Researcher: A phenylalanine on a β-strand marks this site on a single-strand DNA-binding protein from Mycoplasmatota. The target sequence is: MLNQTILVGKIIGNPVKEVLDNNKMKTRLTLEIKRGFKNPDTMQYDSDFVTVDLSEGITSTAYDHLKAGVTVGVKARICSVTKETDEGIIYVPEILGEKITFISASKQSETW

The starting nanobody, numbered sequentially rather than by an antibody scheme, is: EVQLVESGGGLVQAGGSLRLSCVASGITLKGKALAWYRQPPGNERDWVATIVGVTLMYADSVKGRFTVSRDNAKNTLYLQMNSLEPEDTATYYCWDTASDIWGQGTLVTVSS

Predicted complex (target, then binder):
């Protein structure tokens, strides 16, 4: 079966490394993805802010190049994460990035 | 037209403090991802901090010393800089990531 999403967005902050309870390291990246349509109430474009978990493969090879302001493409998988609640177990989608492509921004400015 | 205007830069001794302001016009800052960047003399722009809603993100080099905040009523972004070091010498810019609009910059010089 197919489980894939493709995201193109701008990094809004350098990646964050976190130590999990089981001594594993998690690296997270947050993308700003501008919507391709105007908000009908404001007539302005809104953005989605999407957090992507990075695989160890991406972290080992690309971490130092993942900087705020850079535009990237992310090939990702939507994972199911379980959470315990007072009403039982729920399944929460999370995004696992498996491949990153560095994408040039438009040529409006080169002073990043 | 969207404009961002930084102010509050100046000369300060190491260990001192400054507060930078970025006043926006033509755009409402509420709900936006807003960032501070800095460009040391002769170097590229480096990410400093980002604010999105209540989420605050900092570069490792400034974490614990700098605080980003926003006043939606004044449409103003702030950067409180404490325990300044000579390495913090740079032109500081505010940036609206969605519109790719930069301010003109404000110079901060930290003397030893």
């Amino acid at each position: 079966m197919l489980n894939q999403t493709i995201l193109v967005g701008k990094i809004i902050g350098n990646p964050v490394k976190e130590v999990l309870d089981n001594n594993k390291m998690k690296t997270r990246l947050t993308l700003e993805i501008k919507r391709g349509f105007k908000n009908p109430d404001t007539m302005q474009y809104d953005s989605d802010f999407v957090t992507v978990d990075l695989s160890e493969g991406i972290t080992s090879t690309a971490y130092d190049h993942l900087k705020a302001g850079v535009t990237v493409g992310v090939k990702a998988r939507i994972c199911s994460v379980t959470k315990e609640t007072d009403e039982g177990i729920i399944y929460v989608p999370e995004i696992l990035g498996e491949k990153i492509t560095f994408i040039s921004a438009s040529k409006q400015s080169e002073t990043w | 037209e969207v404009q961002l205007v930084e102010s509050g830069g100046g000369l300060v001794q190491a260990g001192g403090s400054l507060r930078l302001s970025c006043v926006a016009s033509g755009i409402t800052l509420k709900g936006k991802a807003l960032a501070w960047y800095r460009q040391p003399p002769g170097n590229e722009r480096d990410w400093v901090a980002t604010i999105v809603g209540v989420t605050l993100m900092y570069a490792d080099s400034v974490k614990g010393r700098f605080t980003v905040s926003r006043d939606n009523a004044k449409n103003t972004l702030y950067l409180q800089m404490n325990s300044l070091e000579p390495e913090d010498t740079a032109t500081y810019y505010c940036w609206d990531t969605a519109s790719d609009i930069w301010g003109q910059g404000t110079l901060v010089t930290v003397s030893s």

Modeller: All structures and binding effects here are computed, not measured. That phenylalanine, target F49, and nearby I12 lie against binder A33 and V52. Binder T50 hydrogen-bonds to the I12 backbone, while CDR3 meets target K10 and E32.

Researcher: What does S99D do in CDR3?

Modeller: Predicted affinity is higher. Serine has no lasting partner, whereas aspartate forms a salt bridge with target K34, the likely source of the gain. Backbone hydrogen bonds also appear from binder T28 to target Q44 and binder A98 to target E32. S99D enters the parent sequence, the best design so far.

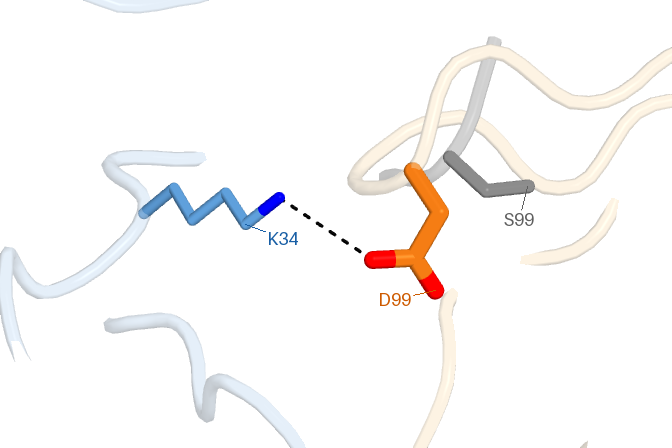
S99D beside target K34, with the old side chain gray, the new one orange and target residues blue. Throughout, dashed lines are the polar contacts of just the one model drawn; a bond that most other predictions lack is treated as absent in the text.

Researcher: And T28I in CDR1?

Modeller: Computed binding goes up, and the mutation stays. Isoleucine keeps the backbone hydrogen bond to target Q44 and also rests against that residue, probably burying more nonpolar surface.

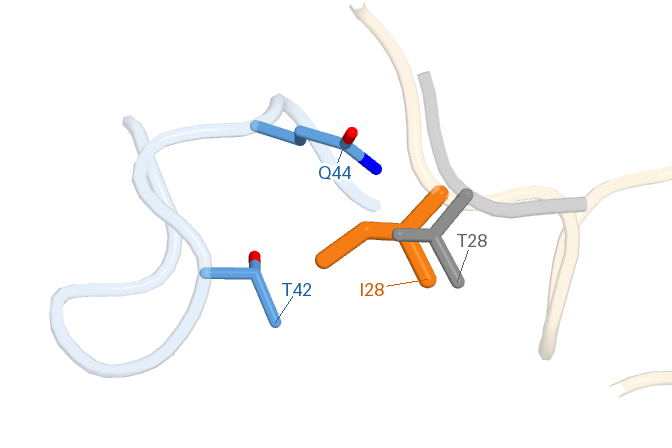
T28I with target T42 and Q44.

Researcher: How does W95T in CDR3 fare?

Modeller: It is predicted to be tolerated, with about the same affinity. Tryptophan's packing against target K10 and G69 disappears, as do binder T50's contacts with target I12, while binder A98 settles against target E32. The contacts don't explain why those losses cost so little. The parent sequence keeps W95.

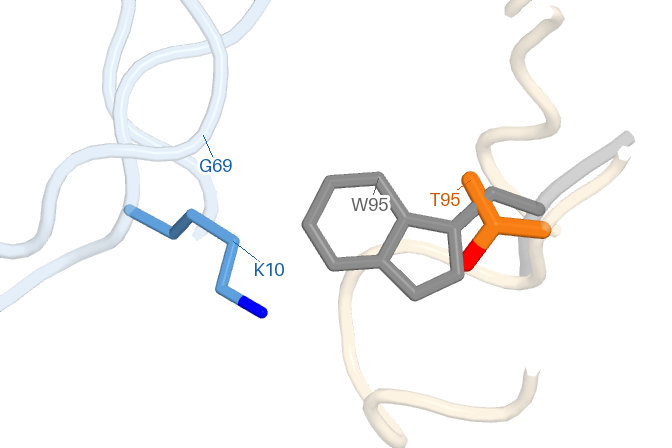
W95T with target K10 and G69.

Researcher: What about A33Y/T97W, in CDR1 and CDR3?

Modeller: That variant is predicted to bind far worse, and no reliable complex emerges. In the parent sequence, A33 touches target F49, and T97 hydrogen-bonds to target K10 and E32. Large rings may crowd these places, but neither mutation can be blamed separately.

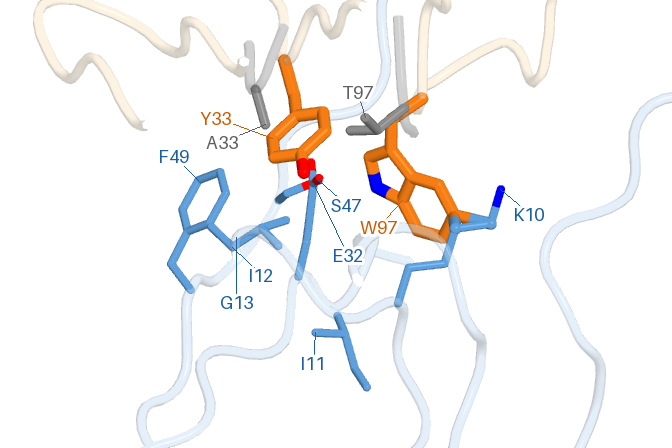
A33Y/T97W amid target K10, I12, E32 and F49.

Researcher: What happens with V52P in CDR2?

Modeller: Predicted affinity is much lower, with no dependable binding arrangement. Valine sits against target F49. Proline restricts the backbone and lacks an amide hydrogen, so it may distort the loop supporting that contact.

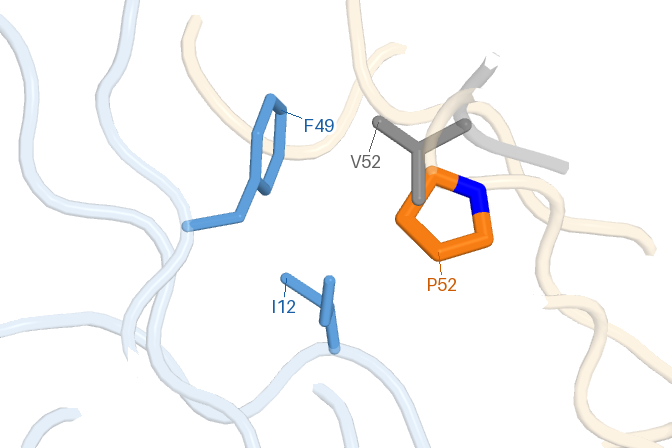
V52P with target I12 and F49.

Researcher: And T50L, also in CDR2?

Modeller: It is expected to reduce affinity sharply, leaving the binder's placement uncertain. Threonine both nestles against target I12 and hydrogen-bonds to its backbone. Leucine is bulkier and has no hydroxyl to make that bond.

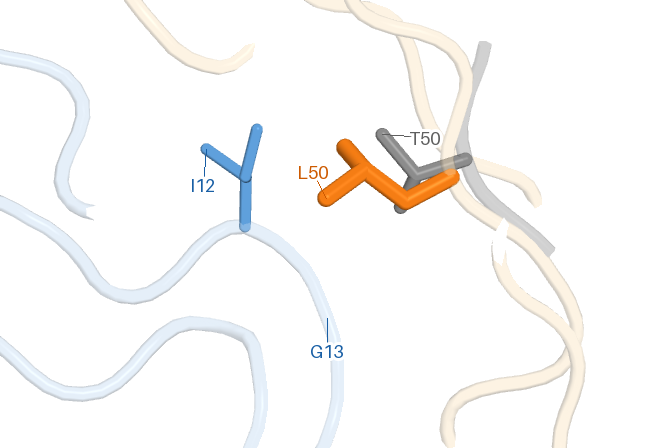
T50L, overlaid on the parent sequence's pose, with target I12 and G13.

Researcher: How does V52L compare?

Modeller: Computed binding goes down. Leucine still meets target F49, so the contacts alone don't account for the drop. The shorter, β-branched valine may simply fit the ring better.

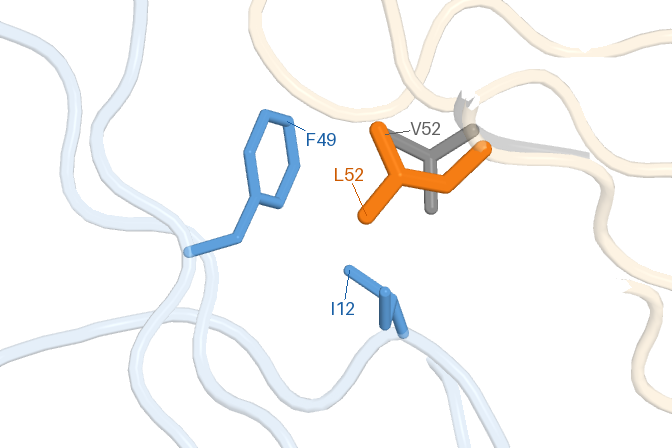
V52L with target I12 and F49.

Researcher: What does I27L do in CDR1?

Modeller: Predicted affinity is essentially unchanged. Either side chain only grazes target Q44, suggesting a peripheral position. Binder R45 and W102 lose contact with target W112 at little apparent cost. I27 stays.

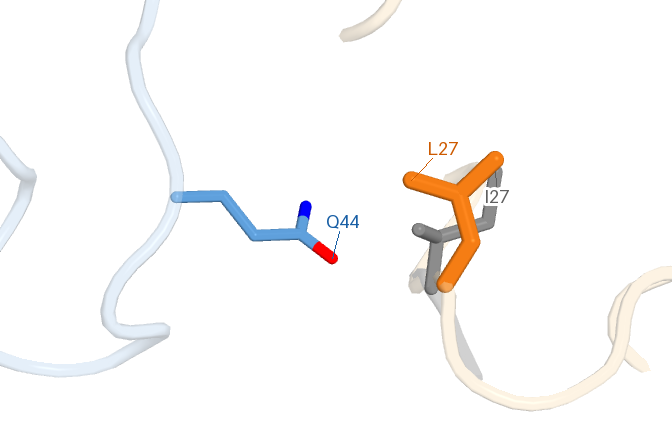
I27L near target Q44.

Researcher: And K32T/M57V, across CDR1 and CDR2?

Modeller: The pair is predicted to be severely damaging, and yields no trustworthy pose. Binder K32 only brushes target Q44 and Y45, while M57 lies against target I12. Valine may lack methionine's reach, or K32 may support its own loop; this variant cannot separate the two.

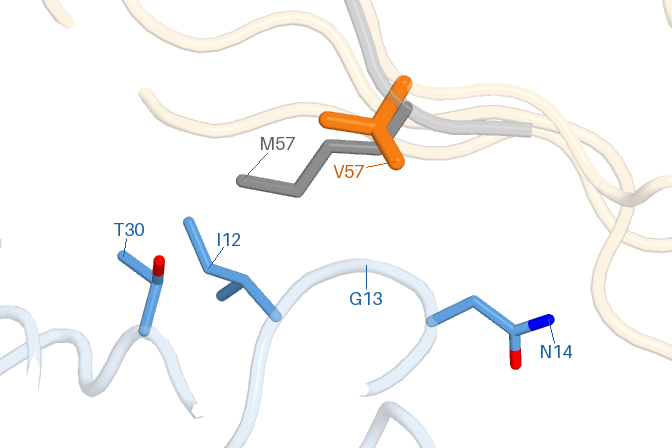
M57V with target I12, G13, N14 and T30.

Researcher: What about T50V?

Modeller: It is predicted to bind much worse, without a convincing docked position. Valine is nearly threonine's shape, with a methyl replacing the hydroxyl. Together with T50L, this suggests that the hydroxyl, which bonds to target I12's backbone, matters more than size.

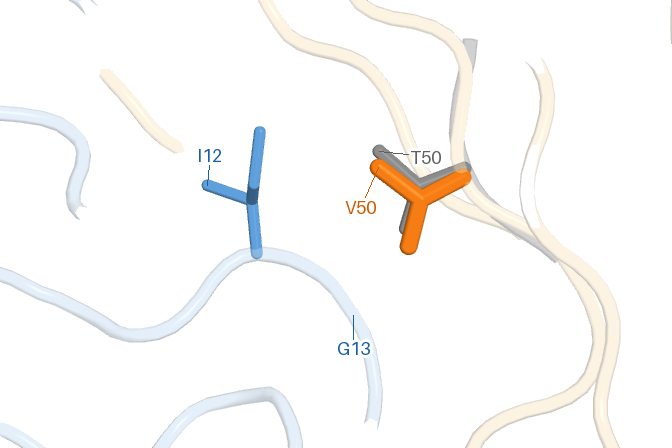
T50V, overlaid on the parent sequence's pose, with target I12 and G13.

Researcher: How does W95Y/A98G fare in CDR3?

Modeller: It is expected to enhance affinity, and both mutations join the parent sequence. Tyrosine trades tryptophan's packing for a hydrogen bond to target K10, which also gains a salt bridge from binder D100. Glycine keeps the backbone bond to target E32. Better polar pairing around K10 may outweigh packing lost at binder I28 and R45, though neither mutation earns the credit alone.

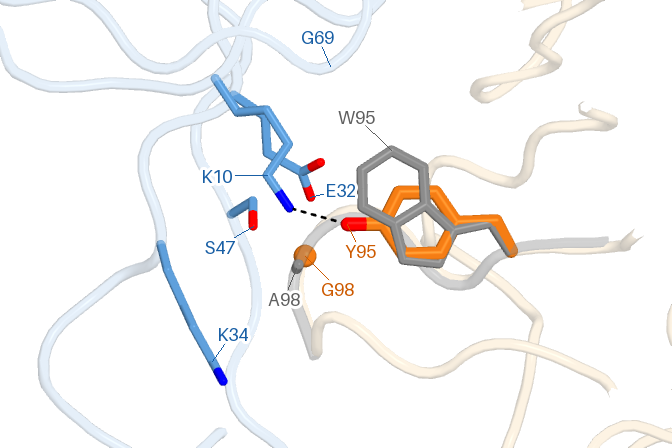
W95Y/A98G with target K10, E32, K34, S47 and G69.

Researcher: And T97L/D100S in the same loop?

Modeller: Predicted affinity is lower. Leucine retains the backbone bond to target K10 and leans on K10 and I12, but loses threonine's hydrogen bond to target E32. Serine replaces the K10 salt bridge with a neutral hydrogen bond. The added packing apparently fails to repay these combined polar losses.

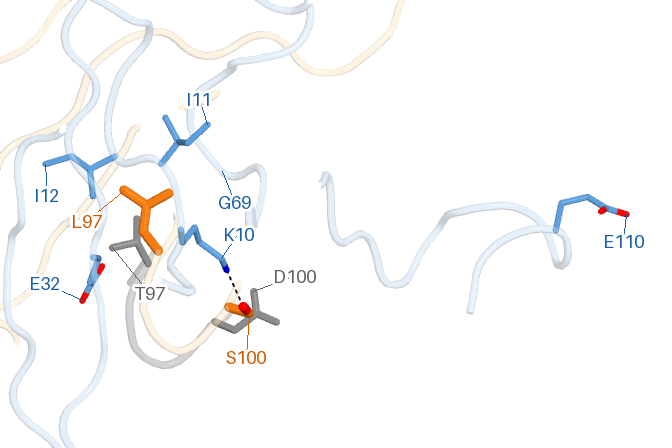
T97L/D100S amid target K10, I12, E32 and E110.

Researcher: What does Y95D do?

Modeller: Computed binding falls. Tyrosine's hydrogen bond to target K10 goes, and aspartate only skims target K107. Its charge should suit a lysine, but it is probably too short to reach K10 from here.

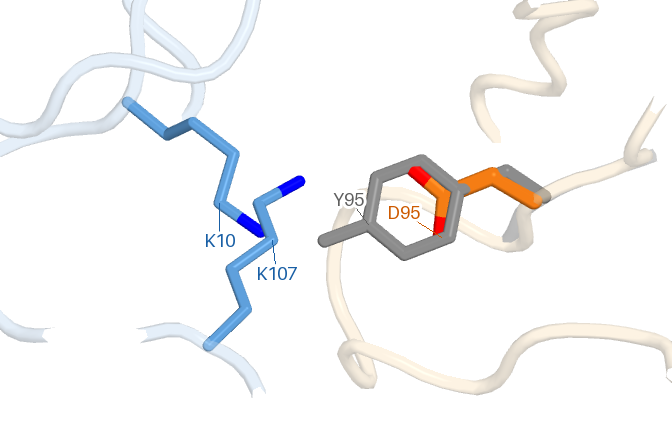
Y95D with target K10 and K107.

Researcher: What about I28S/G98S?

Modeller: This variant is predicted to bind worse. Binder S28 gives up isoleucine's packing on target T42 and its backbone bond to target Q44. Binder S98 adds hydrogen bonds to target E32 and K34, but binder T97 loses its own to E32. The new bonds may partly just displace an old one, and either mutation could cause the decline.

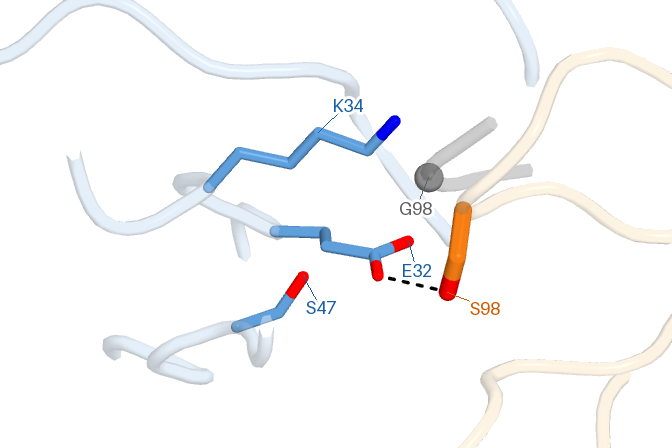
G98S with target E32, K34 and S47.

Researcher: And D99Q?

Modeller: It is expected to reduce affinity. Glutamine abandons the salt bridge with target K34, instead touching target Q44 and bonding to the backbone of Y45. Binder K32 gains a salt bridge with target D46, while binder I28 loses its Q44 bond. With serine also predicted to be weaker here, negative charge seems to be what counts.

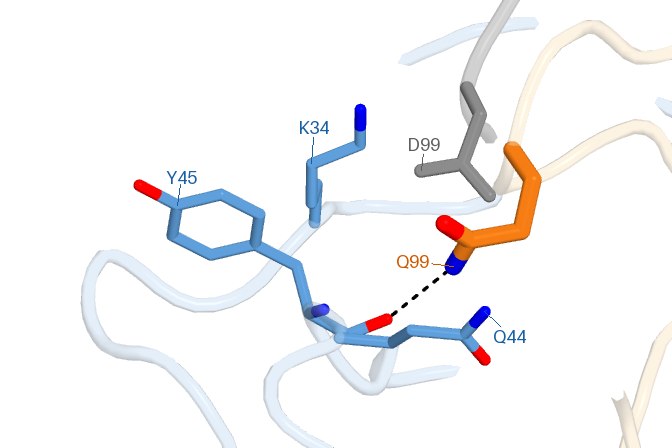
D99Q with target K34, Q44 and Y45.

Researcher: How does G98K fare?

Modeller: Computed binding drops steeply. Lysine keeps the backbone bond to target E32, lies against target K34 and Y45, and bonds to Y45's backbone. However, binder D99 loses its K34 salt bridge and binder I28 its bond to target Q44. A long, positive side chain beside K34 probably disrupts both.

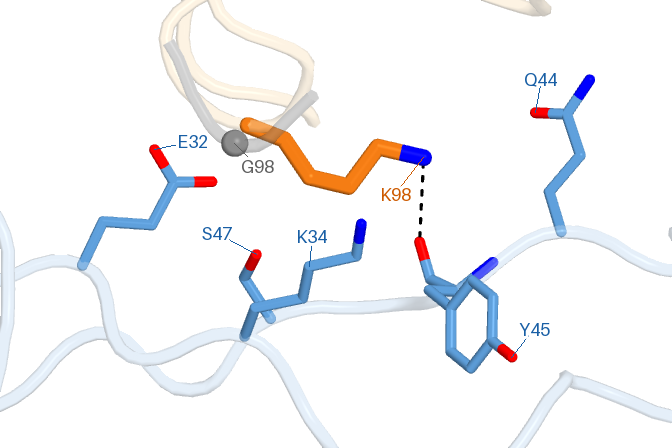
G98K with target E32, K34, Q44, Y45 and S47.

Researcher: What happens with A33I in CDR1?

Modeller: It is predicted to be highly damaging, and no credible complex results. Alanine's methyl already reaches target F49, so there is probably no room for more. That reading also fits A33Y/T97W.

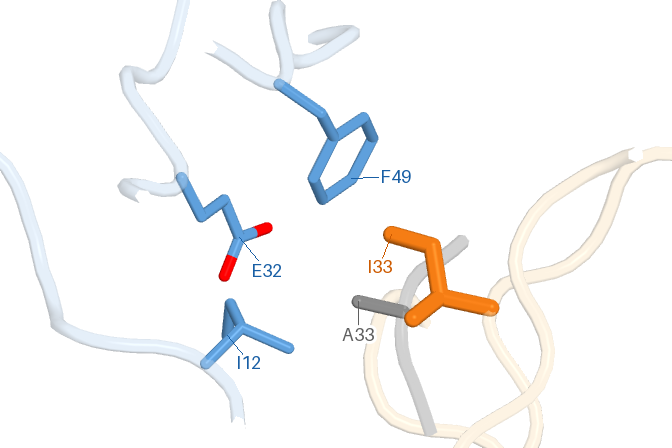
A33I with target I12, E32 and F49.

Researcher: Which design is best overall?

Modeller: The one carrying T28I/W95Y/A98G/S99D. It is predicted to bind far better than the start, with moderate confidence in the modelled interface. Its sequence is: EVQLVESGGGLVQAGGSLRLSCVASGIILKGKALAWYRQPPGNERDWVATIVGVTLMYADSVKGRFTVSRDNAKNTLYLQMNSLEPEDTATYYCYDTGDDIWGQGTLVTVSS

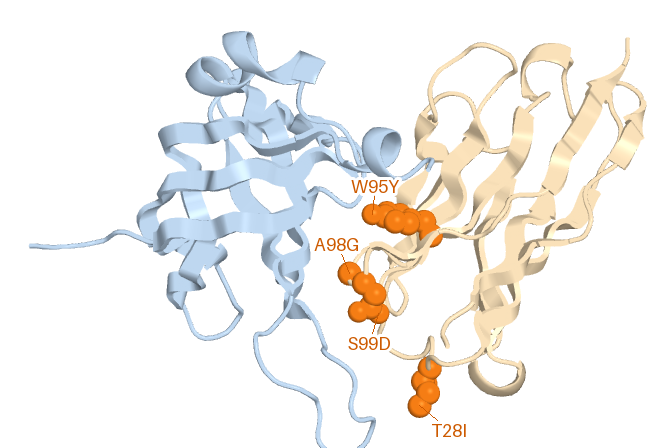
The whole final complex, with the target pale blue, the binder pale orange and side chains that differ from the start as orange spheres.

Researcher: So what does this target want from a binder?

Modeller: The predictions favor a snug fit over target I12 and F49, with binder alanine at 33, a hydroxyl-bearing threonine at 50 and valine at 52. Binder M57 and framework W47 flank that patch, although neither is varied alone.

Alongside it, they favor CDR3 side chains matched to the target's charges: aspartate at 99 for K34, tyrosine at 95 and aspartate at 100 for K10, and threonine at 97 for E32. The support for 97 and 100 comes from paired mutations, as does that for glycine at 98. Isoleucine at binder 28 suits the target loop bearing T42 and Q44, while 27 tolerates leucine.

They disfavor extra bulk at 33, leucine or proline at 52, purely nonpolar side chains at 50, aspartate at 95 and lysine at 98. Above all, they argue against gaining new contacts at the expense of the salt bridge with target K34.